User: An arginine stands beside a patch of aromatic side chains on my target, a four helix bundle protein, and I have a 63-residue minibinder for that site.

The target sequence is: MIVCLNLIFTAMNFRFESLDIWKESIDLTNILFDIADLAEEKKKYKFAEQLNGAALSISNNIAEGSGSYSNKDFANFLNISRRSIFECANILHVYEKRRIITEDQRLNLNDKLLELSKKIHFFRKSLIN

The starting binder is: DEKEKKAKKLIKKLEILEEKKKEKNEELRNVSKDNGDEKDELYEQIGQIEMIQLQTAQALESV

Predicted structure:
Amino acid sequence: MIVCLNLIFTAMNFRFESLDIWKESIDLTNILFDIADLAEEKKKYKFAEQLNGAALSISNNIAEGSGSYSNKDFANFLNISRRSIFECANILHVYEKRRIITEDQRLNLNDKLLELSKKIHFFRKSLIN
Amino acid sequence: DEKEKKAKKLIKKLEILEEKKKEKNEELRNVSKDNGDEKDELYEQIGQIEMIQLQTAQALESV
């Protein structure tokens, strides 16, 4: 049963879907979308739009990069994904200053962003070595 | 056939790599937050496993 599921998953899915960095980026993007909704509830639509864009860019660049013909090109996409993580971290500081989120919420999200950033960094390192 | 045999080998390799990755992720969850060097070593090992998974998946696509 598990072997059959893995066979179907691998044969029918895109190569990026097995990567933990991609799976975790999708979960984190979804969490960040929930956070952007808090800004939208306060009618701060520009703040919501900016966070949604940066958050989606994390997973988009992992997925797009996995389609690259070379590891060097994939590594470049992974660098963009990491930079989008940094952009999210900066936006969350602004959300806290504007009282859209609490300090505890920001610190929790910061830990998740840092961990994903490190996983992307080391995966990228493996591609180019 | 020969294509089927090659695909089964690659899928088995992916299964083994997934189990190794699960073990490394469990180790990572048990590392103290303050032990950055041990965490970085595990991150590197997981990244290497995922690189091999990607290569194996690419080979499977060519079967």

What evidence is there on swapping its residues?

Reply: Every structure and effect here is predicted, and none is measured. Each step is compared with the parent, the best design so far.

User: On its second helix, binder D40 pairs with target K118 and rests on F122, while binder E61 pairs with target R15. Would a variant with D40V and E61D be preferred over the parent?

Reply: No, the parent is predicted to bind better. Valine still meets target F122, but both salt bridges disappear. The shorter aspartate probably cannot reach target R15, though either swap could carry the cost.

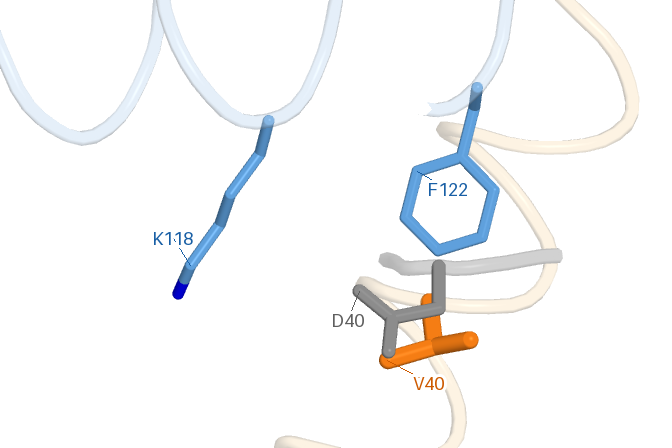
D40V beside target K118 and F122, with the old side chain gray, the new one orange and target residues blue. Dashes in these pictures mark polar contacts in a single prediction; the text counts only contacts that most of the models share.

User: Binder I11, on the first helix, has no steady contact. Binder E50, on the second, lies against target L19, D20 and F123, hydrogen bonding to the D20 backbone. Will I11L with E50L engage the target more strongly?

Reply: No, far less strongly in the prediction. Binder L11 reaches target V3 and N6, and binder L50 meets target I21 and F123. Leucine's side chain cannot accept the backbone hydrogen bond, a likely cost, and binder K21 and N25 lose nearby bonds too.

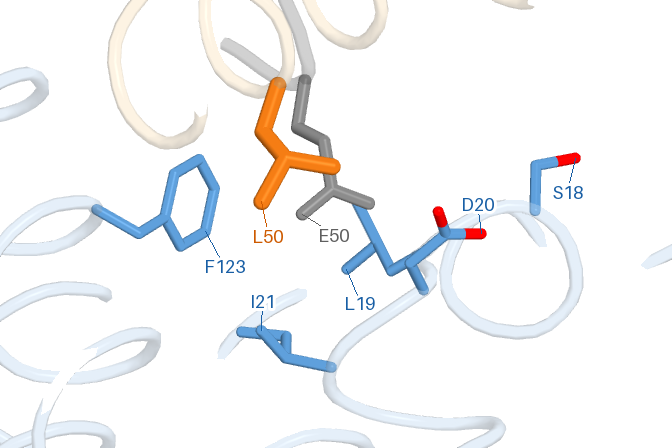
E50L among target L19, D20, I21 and F123.

User: Binder E44 touches target F122 and pairs with K125, and binder L54 touches target R15 and F74. Does the variant with E44D and L54F lose affinity?

Reply: No, it gains predicted affinity and becomes the parent. The ring keeps leucine's partners and adds target L19, S66 and F123, while binder E50 gains a bond to the target I21 backbone. Binder D44 retains only target F122 here. A better-filled hydrophobic pocket plausibly explains the gain, but neither swap is tested alone.

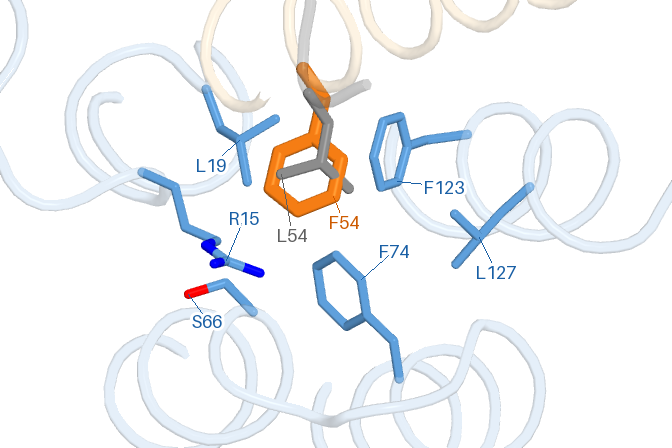
L54F among target R15, L19, S66, F74 and F123.

User: Binder K21 pairs with target D20, and binder E50 now bonds to the target backbone at D20 and I21. Is the binder worse after K21R and E50I?

Reply: Yes, it is modelled to bind far worse. Arginine keeps the salt bridge but approaches the positive target K23. Isoleucine nestles in without the backbone bonds, and the pose shifts, suggesting that those bonds help position the binder.

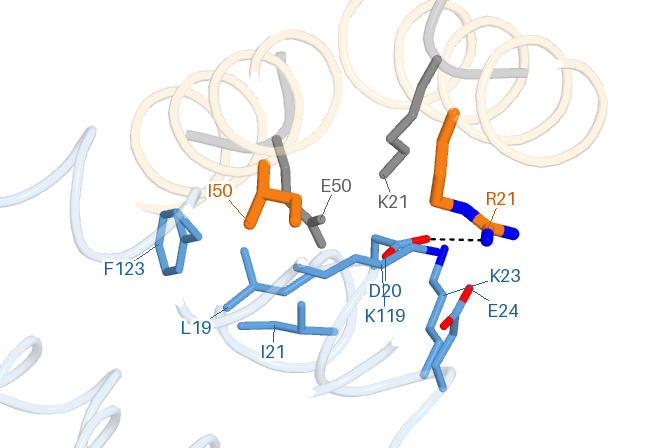
E50I and K21R near target L19, D20, I21, K23 and F123.

User: Binder I11 only grazes target T10. Does I11V sacrifice binding strength?

Reply: No, predicted strength is preserved, and the parent stays. Valine finds no lasting partner, and there is probably little to lose.

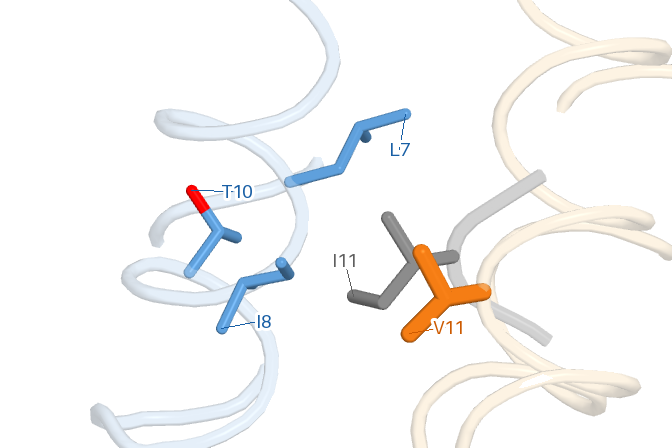
I11V near target L7, I8 and T10.

User: Binder K21 pairs with target D20, and binder D40 with target K118. Would K21H with D40K be preferred over the parent?

Reply: No, the parent is predicted to bind far better. Histidine hydrogen bonds to target D20 and lysine rests on target F122, but both salt bridges vanish. A positive charge near target K118 may add to the cost.

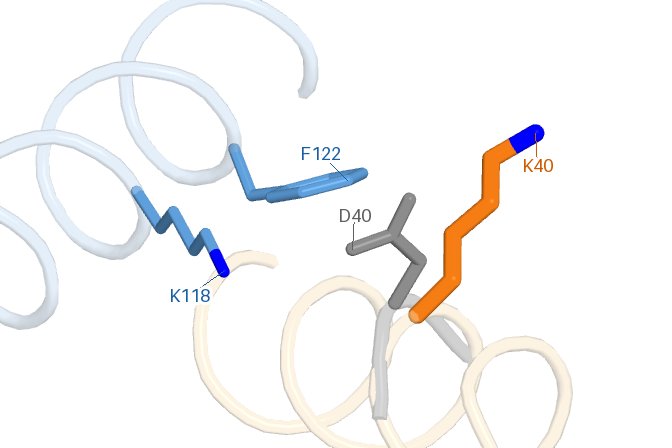
D40K beside target K118 and F122.

User: Binder A57 makes no stable contact. Will A57R let the binder engage more strongly?

Reply: Yes, more strongly as modelled, and it is carried forward. Arginine lies against target S18 and hydrogen bonds to it, apparently spanning a gap that alanine cannot. Binder I11 and L60 also pick up target V3 and L7, respectively.

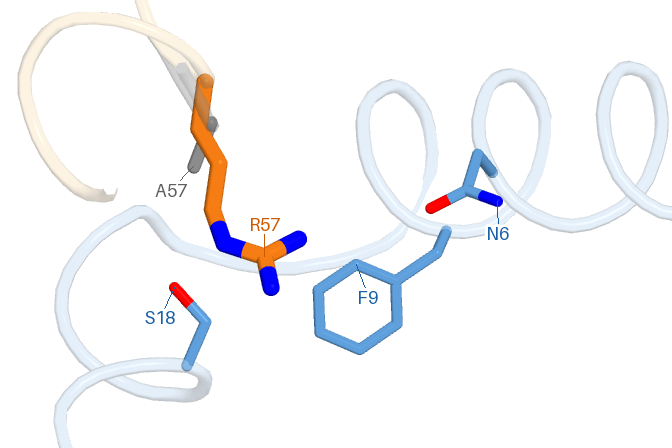
A57R near target N6, F9 and S18.

User: In this parent, binder D44 pairs with target K125, and binder E61 with target R15. Does the variant with D44T and E61D lose affinity?

Reply: Yes, predicted affinity is lost. Threonine keeps target F122 and aspartate just brushes target T10. The two missing salt bridges are the likely cause, in unknown shares.

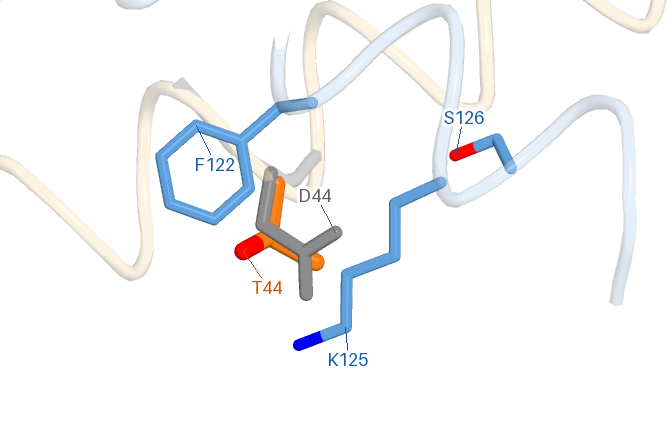
D44T beside target F122, K125 and S126.

User: Binder E50 holds the target backbone despite the nearby negative charge of target D20, and binder L60 touches target L7. Is the binder worse after E50R and L60V?

Reply: Yes, it is expected to bind worse. Arginine forms a salt bridge with target D20, and valine meets target T10. The new charge pair seemingly fails to repay the lost backbone bonds, although L60V may contribute.

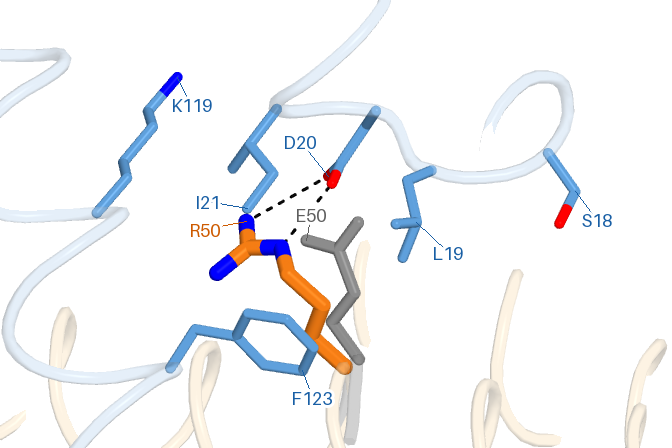
E50R among target L19, D20, I21 and F123.

User: Binder D44 pairs with target K125, and binder M51 lies against target F123, S126 and L127. Do D44I and M51Y sacrifice binding strength?

Reply: Yes, computed strength falls. Tyrosine keeps methionine's partners, while isoleucine touches target F122 without a salt bridge. Binder Q48 also loses its backbone bond to target S126. Either the missing charge or the bulkier ring could be responsible.

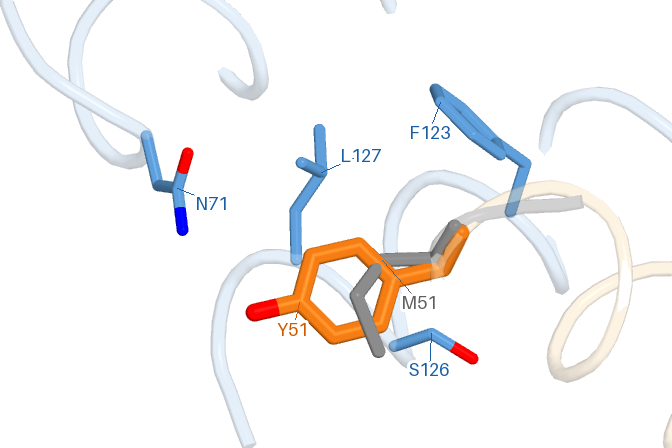
M51Y among target N71, F123, S126 and L127.

User: Binder E15 hardly reaches target I2. Would E15I be preferred over the parent?

Reply: No, neither is predicted to bind better, so the parent stays. Isoleucine finds no stable partner, suggesting that this position lies outside the working interface.

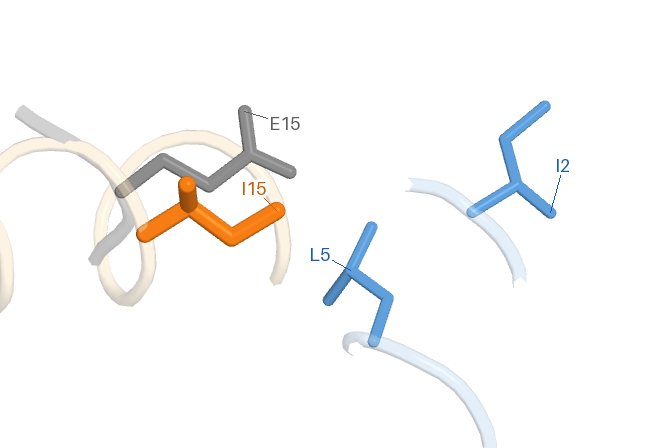
E15I near target I2 and L5.

User: Binder D40 pairs with target K118, and binder E50 bonds to the backbone of target D20 and I21. Will D40R with E50D engage the target more strongly?

Reply: No, far less strongly in the prediction. Arginine keeps target F122 but forfeits the salt bridge. The shorter aspartate holds the target backbone at D20 and misses I21. Both charge reversal and reduced reach may matter.

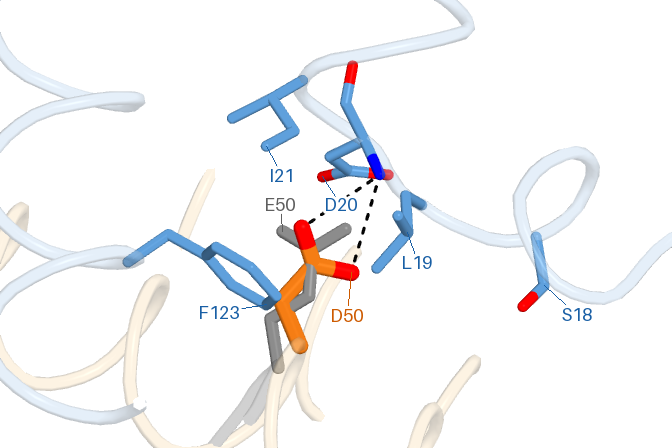
E50D among target L19, D20, I21 and F123.

User: Binder K21 pairs with target D20, and binder Y43 lies across target E115, K118, K119 and F122. Does the variant with K21R and Y43E lose affinity?

Reply: Yes, it loses a great deal of predicted affinity. Arginine preserves the salt bridge, whereas glutamate touches only target K118 and F122. Losing the ring's broad surface is a plausible cause, though K21R cannot be excluded.

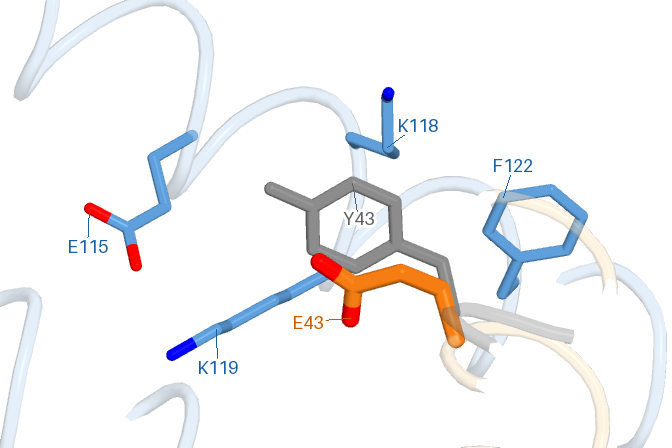
Y43E beside target E115, K118, K119 and F122.

User: Binder I11 now touches target V3 and N6, and binder Q58 hydrogen bonds to target R15. Is the binder worse after I11F and Q58K?

Reply: No, it is modelled to bind better, and both swaps enter the parent. Phenylalanine covers target V3, N6 and L7, and binder A7 replaces L60 against target L7. Lysine stays against target R15, trading the hydrogen bond for a close like charge. Added hydrophobic packing may outweigh that repulsion, but the swaps are not separated.

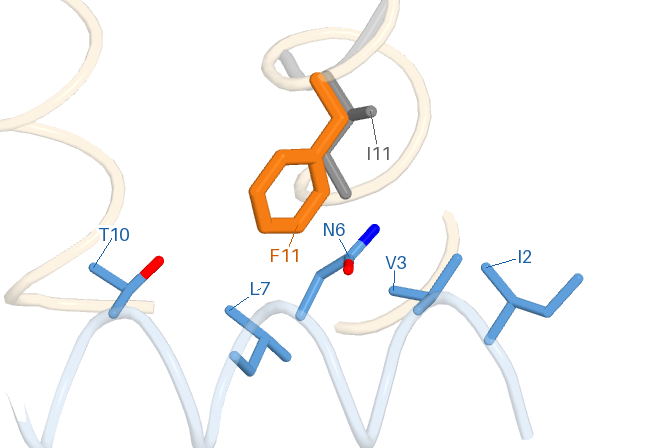
I11F among target V3, N6, L7 and T10.

User: Binder E50 grips the target backbone, and binder E61 pairs with target R15. Do E50S and E61Q sacrifice binding strength?

Reply: Yes, predicted strength drops. Serine touches only target F123, and glutamine merely skims target T10, N13 and R15. Serine is probably too short for the backbone bonds, and glutamine lacks the charge for a salt bridge.

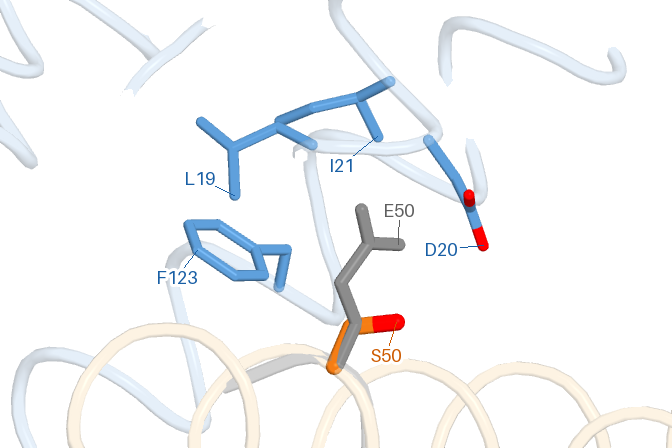
E50S among target L19, D20, I21 and F123.

User: Binder K8 touches target V3, and binder D44 meets target F122 and K125. Would K8E with D44E be preferred over the parent?

Reply: No, they are expected to bind about equally, and the parent stays. Both positions keep their contacts, including the salt bridge to target K125, so either acid seems to serve at binder position 44.

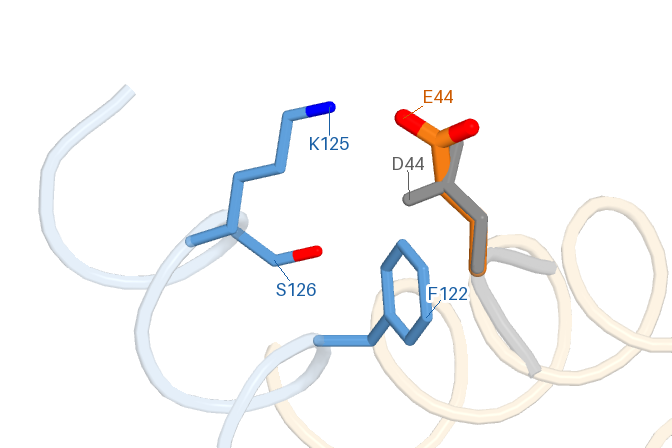
D44E beside target F122, K125 and S126.

User: Binder E50 still bonds to the backbone of target D20 and I21, and binder E61 pairs with target R15. Will E50A with E61N engage the target more strongly?

Reply: No, less strongly as computed. Alanine retains only target F123, and asparagine just grazes target T10. The lost backbone bonds and salt bridge are the likely reasons.

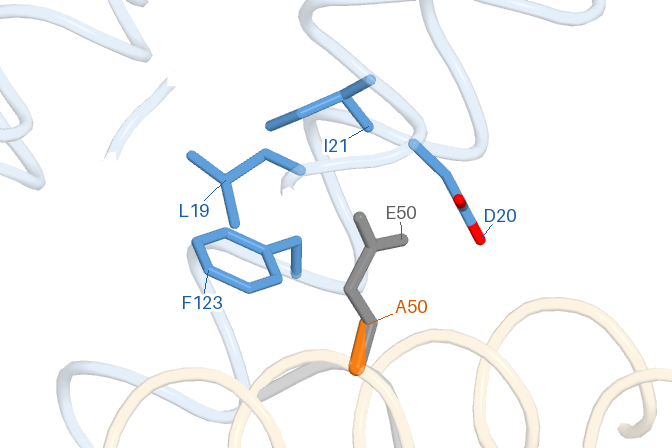
E50A among target L19, D20, I21 and F123.

User: Which design is best overall?

Reply: The one carrying I11F, E44D, L54F, A57R and Q58K. It is predicted to bind far better than the start, with a confidently modelled interface.

Its sequence is: DEKEKKAKKLFKKLEILEEKKKEKNEELRNVSKDNGDEKDELYDQIGQIEMIQFQTRKALESV

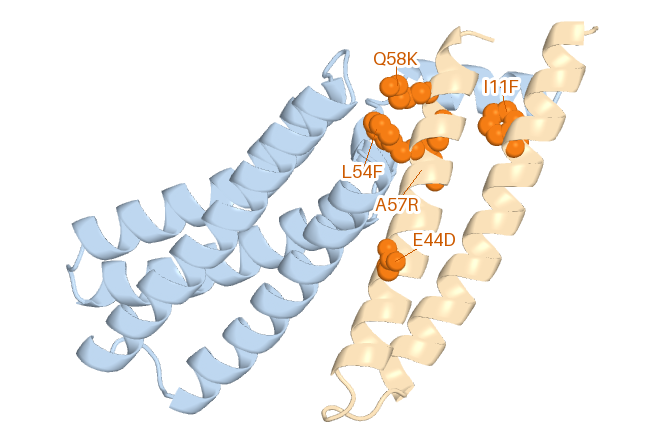
The final complex, with the target pale blue, the binder pale orange and side chains that differ from the start as orange spheres.

User: What does this target want from a binder?

Reply: The predictions favor an interface carried mainly by the binder's second helix. At its centre, glutamate at binder position 50 bonds to the backbone of target D20 and I21. Every replacement fares worse, though always alongside another swap.

They also favor aromatic rings on the binder: Y43 across target K118, K119 and F122, F54 in the pocket by target F74 and F123, and F11, from the first helix, against target V3 and L7. Acids at binder positions 40, 44 and 61 suit target K118, K125 and R15, respectively, with glutamate's reach apparently needed at 61. Binder K21 complements target D20, and binder R57, reaching target S18, is the only gain traced to a single swap.

The predictions argue against placing a positive charge at binder position 40, removing the ring at 43, neutralizing the paired acids, or making position 50 shorter, hydrophobic or positive.